Mutating a minibinder against a Bacteroidota sorting domain protein

The target was a secretion system C-terminal sorting domain-containing protein from unclassified Bacteroidota.

Target sequence: MFFVLFARSRLSYPNPSSGQVTVRYALPEAAHVEMALFDMLGRRMQELASESQSARSHRLTFDTEGLSSGMYFIHMRADDFTATQAVTIVK

Starting minibinder: DVEFSRYLSFTFKTKDGKYYYALILYSEDGKVKKMMVIEITEEESKEYKSGNASVMIELFNRVKQ

Computed backbone of the complex, before any changes:
């Protein structure tokens, strides 16, 4: 199973200017997707997805308003496939 | 502002039974700029897949050395 995971910033400035992160990925086959955001101390900050998803390209957007500046990891599991992407939030 | 890191990581196993951790750096246009790979243990691979944050961070730091 092969797919691509990456995140892009979409910011609303100034107010309500909490940043948004868009994660794009493609599933080559339907899978149960679990996706979560972690900080550098290993704390689970947010559940981003926990559901079955179809075989296609997906977009998921989450708000960074409650997050401090710093590096975070987006961890994705799609059935037996696992990948992690680092993201830096700057406030 | 939110800045994306273009690092993507994953683990894989080869036919000879060895486990690896790969870290890929992408450019903004989606091309691979750098690929780094280290050999890891089966236990590290399992812990990465389970979402163990300590292992995810450790492997990320180790492969960049």
């Amino acid at each position: 199973m092969f797919f691509v995971l990456f995140a892009r910033s979409r910011l609303s400035y100034p107010n309500p200017s909490s940043g948004q992160v868009t994660v794009r990925y493609a599933l080559p086959e339907a899978a149960h997707v679990e996706m979560a955001l972690f900080d550098m101390l290993g704390r689970r900050m947010q559940e981003l997805a926990s559901e079955s998803q179809s075989a296609r390209s997906h977009r998921l957007t989450f708000d960074t308003e409650g997050l401090s500046s710093g590096m975070y990891f987006i961890h994705m599991r799609a059935d037996d496939f696992t990948a992690t992407q680092a993201v830096t939030i700057v406030k | 502002d939110v800045e994306f890191s273009r690092y993507l990581s994953f683990t894989f196993k080869t036919k000879d039974g060895k486990y690896y951790y790969a870290l890929i750096l992408y450019s903004e246009d989606g091309k691979v700029k750098k690929m780094m790979v280290i050999e890891i243990t089966e236990e590290e691979s399992k812990e990465y897949k389970s979402g163990n944050a300590s292992v995810m961070i450790e492997l990320f730091n180790r492969v960049k050395q």

Every structure and binding outcome described here was predicted by computation, and none was measured.

Trial 1 changed the binder's S to M at position 5, in the N-terminal loop. The starting design had no reliable placement on the target, so the serine had no assignable contacts. For this variant, we'd expect weaker binding than the running best's. It too was unplaced, leaving no contacts to explain the drop.

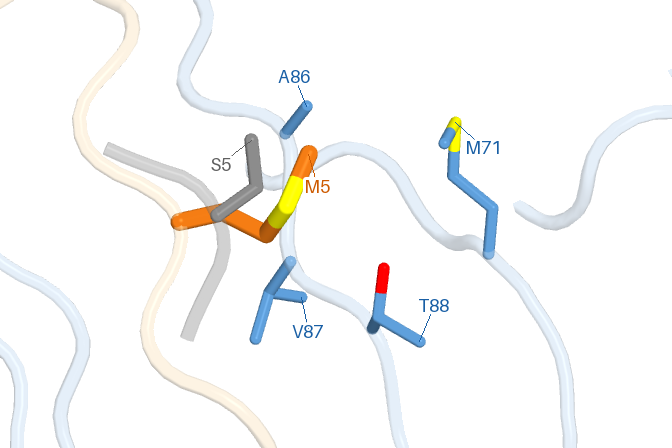
S to M at position 5 near target M71, A86, V87 and T88, with the old side chain gray, the new one orange and target residues blue. Only one of the repeated predictions is pictured each time, with dashes for its possible hydrogen bonds; the discussion ignores those that don't recur across predictions.

Trial 2 changed F to I at position 4 and Y to M at 7 in that loop, K to R at 49 in helix 1, and M to I at 56 in helix 2. Judged against the running best, the predicted hold was neither firmer nor looser. Placement remained uncertain, and the mutations were dropped.

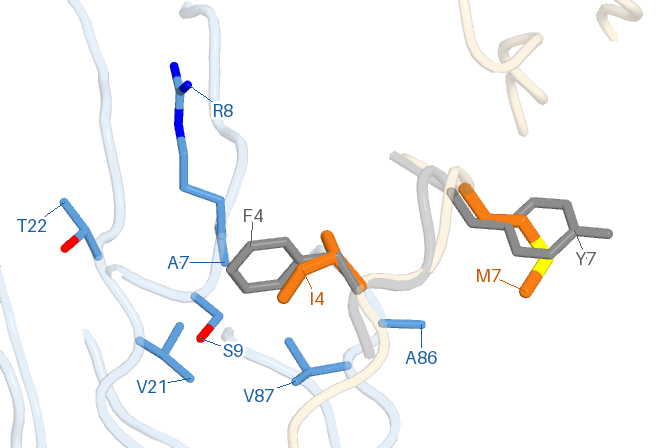
F to I at position 4 and Y to M at 7, near target A7, V21, A86 and V87.

Trial 3 changed V to T at position 2 and F to L at 4 in the loop, F to M at 10 in strand 1, and E to L at 28 in strand 2. The predictions suggested these may render the binder less potent than the running best. No dependable complex emerged to show why.

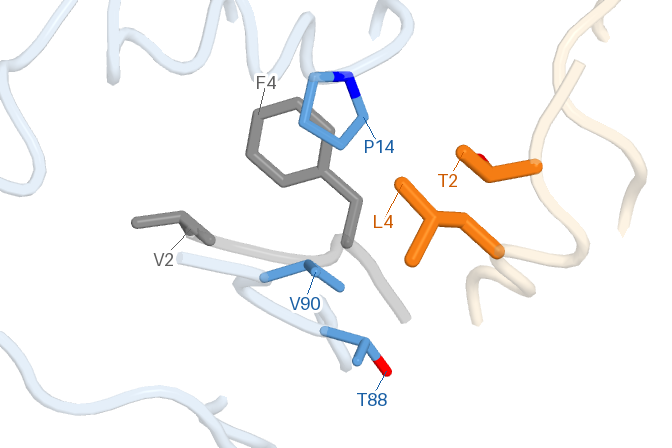
V to T at position 2 and F to L at 4, near target P14, T88 and V90, with the old binder laid onto the new pose.

Trial 4 changed D to S at position 1, S to Y at 5, Y to L at 7, and Y to H at 48 in helix 1. Their predicted effect was to weaken binding. The binder was still unplaced, and the starting design stayed the running best.

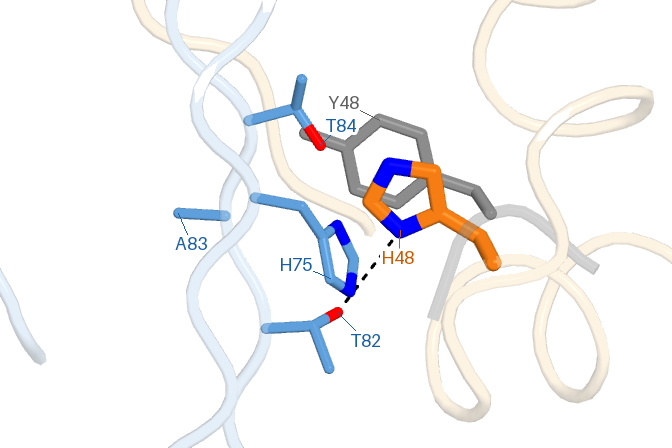
Y to H at position 48, near target H75, T82, A83 and T84.

Trial 5 changed A to G at position 53, in helix 2, where the alanine had no known partners. We'd expect binding to be far stronger than the running best's, and the mutation was carried forward. The binder now had a defined pose, with G53 grazing target F38 and G42. Losing the methyl group may have let the helix settle closer to the target, or allowed a more suitable backbone shape.

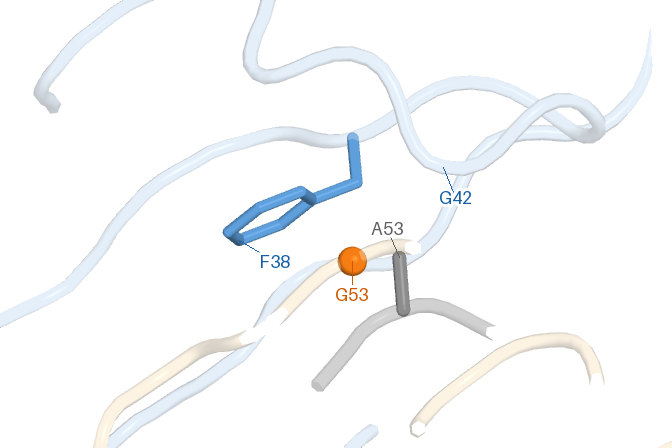
A to G at position 53, near target F38 and G42.

Trial 6 changed Y to L at position 26, in strand 2, and I to Q at 57, in helix 2. The tyrosine had hydrogen-bonded to target Q85, and the isoleucine had rested against target M40 and F73. The modelled hold was far looser than the running best's. The defined pose disappeared. Leucine cannot supply that side-chain hydrogen bond, and polar glutamine probably suited the greasy patch poorly, though either could have been responsible.

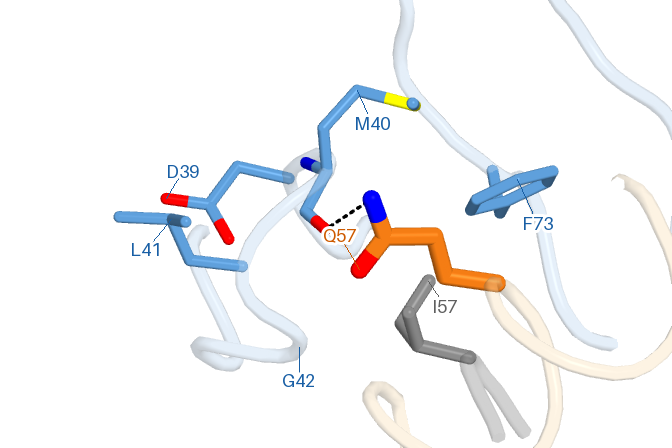
I to Q at position 57, near target M40, L41, G42 and F73.

Trial 7 changed F to R at position 4 and Y to W at 48. F4 had no consistent contact. Y48 had bonded through its backbone to target H75, lain against T82, and hydrogen-bonded to both the backbone and side chain of T84. By prediction, the pair may make the binder less potent than the running best. R4 found no partner. W48 kept the H75 bond and covered T82, A83 and T84, but lost both T84 bonds. New contacts elsewhere apparently did not make up for the missing hydroxyl.

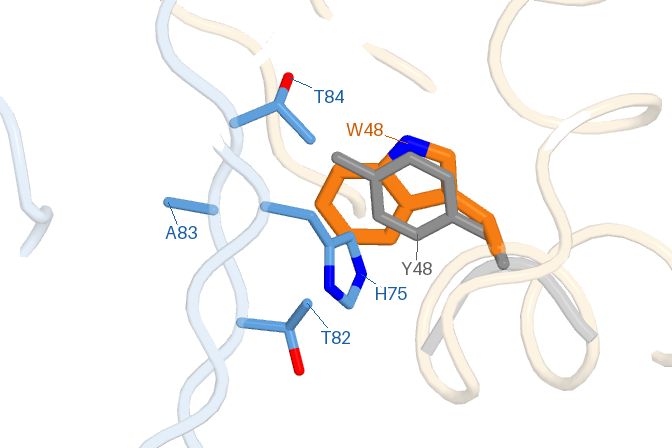
Y to W at position 48, near target H75, T82, A83 and T84.

Trial 8 changed Y to H at positions 7 and 26, Y to M at 48, and I to V at 57. Y7 had made backbone bonds to target Q85 and A86, and the others had the contacts described above. The computed effect was to weaken binding. H7 kept only the A86 bond, H26 lost Q85, and M48 kept only H75, while V57 still met M40 and F73. The lost hydrogen bonds were the likelier cause.

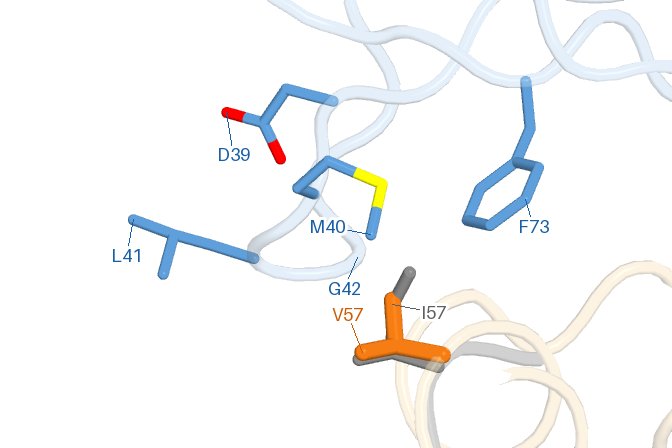
I to V at position 57, near target M40, L41, G42 and F73.

Trial 9 changed F to I at position 4, which had no regular partner, and Y to I at 26, which had bonded to target Q85. We'd expect weaker binding than the running best's. I4 reached target A7 and binder S5 paired with A86, but positions 26 and 7 both lost their Q85 bonds. All three replacements of Y26 had fared worse, suggesting its hydroxyl mattered, although none was tested alone.

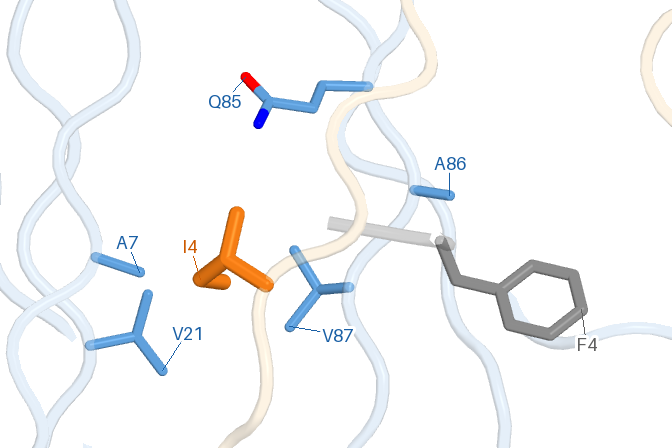
F to I at position 4, near target A7, V21 and V87, with the old binder laid onto the new pose.

Trial 10 changed K to R at position 49 and I to V at 57. The lysine's backbone had bonded to target R77, and the isoleucine had touched M40 and F73. The predicted hold was firmer than the running best's, and both mutations were kept. R49 bonded to the backbone of target D80 and lay against T82. V57 retained its partners, while binder M56 gained F73 and binder F60 gained M40. Arginine's reach or a closer fit around the smaller valine could have helped.

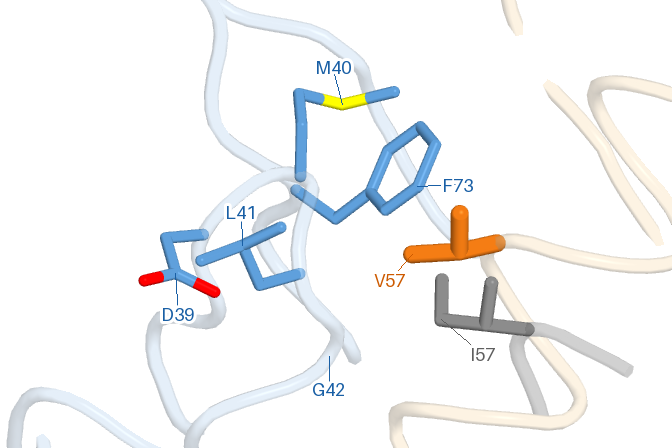
I to V at position 57, near target M40, L41, G42 and F73.

Trial 11 changed S to P at position 54 and M to I at 56. The serine had brushed target G42, and the methionine had sat against F38, F73 and H75. The modelling suggested the binder may be about as potent as the running best, which stayed. P54 pressed on G42 and I56 kept all three partners, so either hydrophobic side chain seemed to serve at 56.

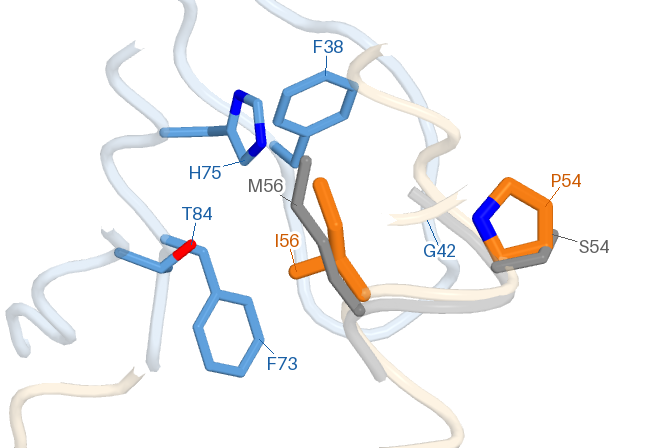
S to P at position 54 and M to I at 56, near target F38, G42, F73 and H75.

Trial 12 changed L to I at position 8, in strand 1, where the leucine had lightly touched target A83, T84 and Q85. The predicted effect was to weaken binding. I8 packed against Q85, but binder Y7 lost its backbone bond to that residue. Branching next to the backbone may have disturbed the strand in this sequence context.

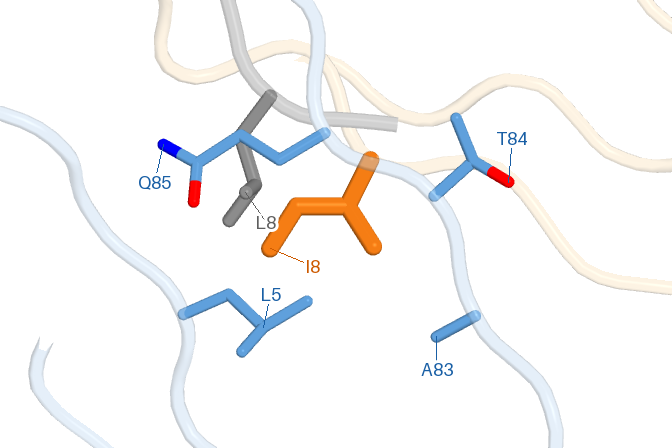
L to I at position 8, near target A83, T84 and Q85.

Trial 13 changed N to K at position 61, a helix 2 site with no lasting target contact. We'd expect binding on par with the running best's, and the mutation was not kept. The lysine also made no lasting contact, consistent with a position outside the interface.

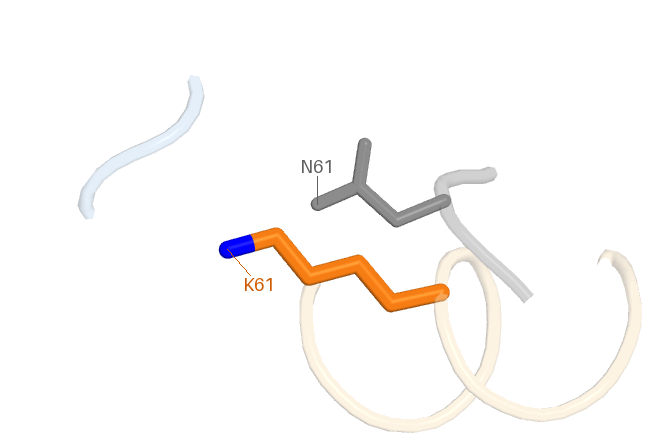
N to K at position 61, with no target residue close enough to draw.

Trial 14 changed S to D at position 5, Y to M at 7, L to I at 8, and M to I at 56. S5 and Y7 had contacted target Q85 and A86, L8 had skimmed A83 through Q85, and M56 had met F38, F73 and H75. The computed hold was firmer than the running best's, and all four were carried forward. D5 had no stable contact, M7 kept the A86 backbone bond and added packing there, I8 met target F6 and Q85, and I56 kept its partners. Since I8 alone had been unfavorable, the loop changes may have accommodated it, but no single mutation could be credited.

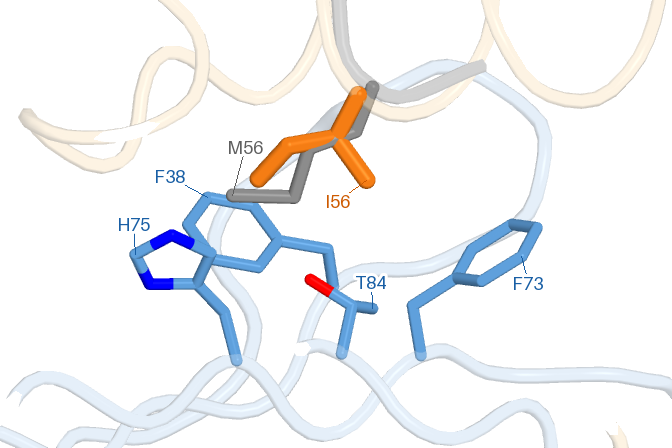
M to I at position 56, near target F38, F73, H75 and T84.

Trial 15 changed R to K at position 6, I to W at 8, I to A at 56, and F to Y at 60. R6 had grazed target Q85, I8 had met F6 and Q85, I56 had met F38, F73 and H75, and F60 had met M71 and F73. The predictions suggested these may leave the binder far less potent than the running best. The pose shifted. K6 and W8 lay against Q85, Y60 kept its partners, and A56 touched only T84. Alanine was probably too small for the aromatic patch, and bulky tryptophan, which lost F6, may have contributed.

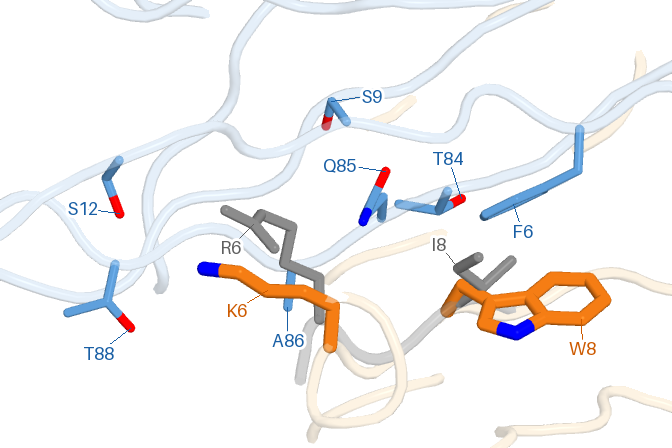
R to K at position 6 and I to W at 8, near target F6, T84, Q85 and A86.

Trial 16 changed T to V at position 11, a strand 1 site without a steady partner, and S to P at 54, which had brushed target G42. The predicted effect was to leave binding about as it was, and neither was kept. V11 made no steady contact, and proline's closer packing on G42 again brought no evident benefit.

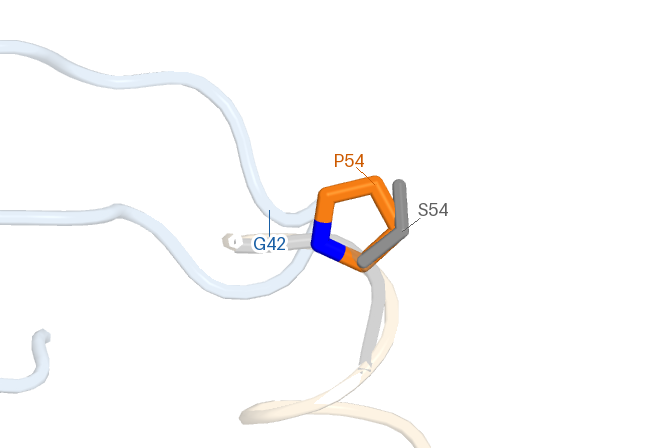
S to P at position 54, near target G42.

Trial 17 changed M to L at position 7 and R to I at 49. M7 had bonded to and packed against target A86. In the running best, R49 had bonded through its backbone to R77 and touched T82. We'd expect binding on par with the running best's, so both were dropped. L7 reproduced methionine's contacts, and I49 packed against R77 and T82, perhaps offsetting the lost bond.

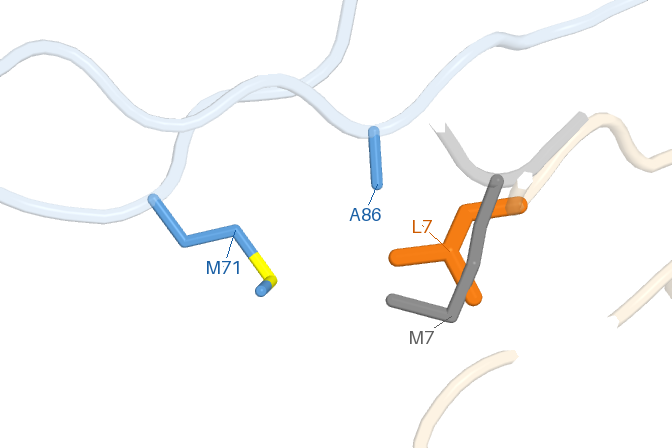
M to L at position 7, near target M71 and A86.

The best design overall came from trial 14, with a confidently modelled interface and far stronger predicted binding than the start. It carried D5, M7, I8, R49, G53, I56 and V57.

Final minibinder: DVEFDRMISFTFKTKDGKYYYALILYSEDGKVKKMMVIEITEEESKEYRSGNGSVIVELFNRVKQ

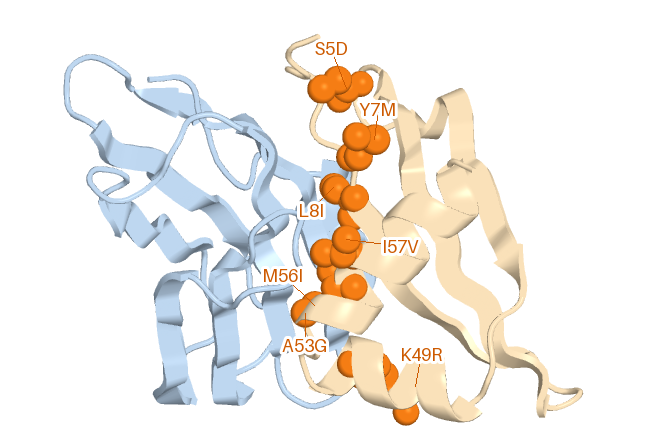
The final complex, with the target pale blue, the binder pale orange and side chains that differ from the start as orange spheres.

The predictions favored a binder that paired with the target's strand, through backbone bonds from binder position 7 to A86 and from S9 to T84. Methionine or leucine served at 7, while isoleucine at 8 was favored only with accompanying mutations. Tyrosine was preferred at 48, where it hydrogen-bonded to target T84, and arginine or isoleucine at 49 could cover T82.

They also favored hydrophobic side chains over target F38, M40, M71 and F73: isoleucine or methionine at binder position 56, valine or isoleucine at 57, and phenylalanine at 60. Glycine at 53 gave the one large gain traceable to a single mutation. The changes to avoid, all inferred from combined mutations, were replacing Y26 or Y48, putting a polar residue at 57, shrinking 56 to alanine, and enlarging 8 to tryptophan.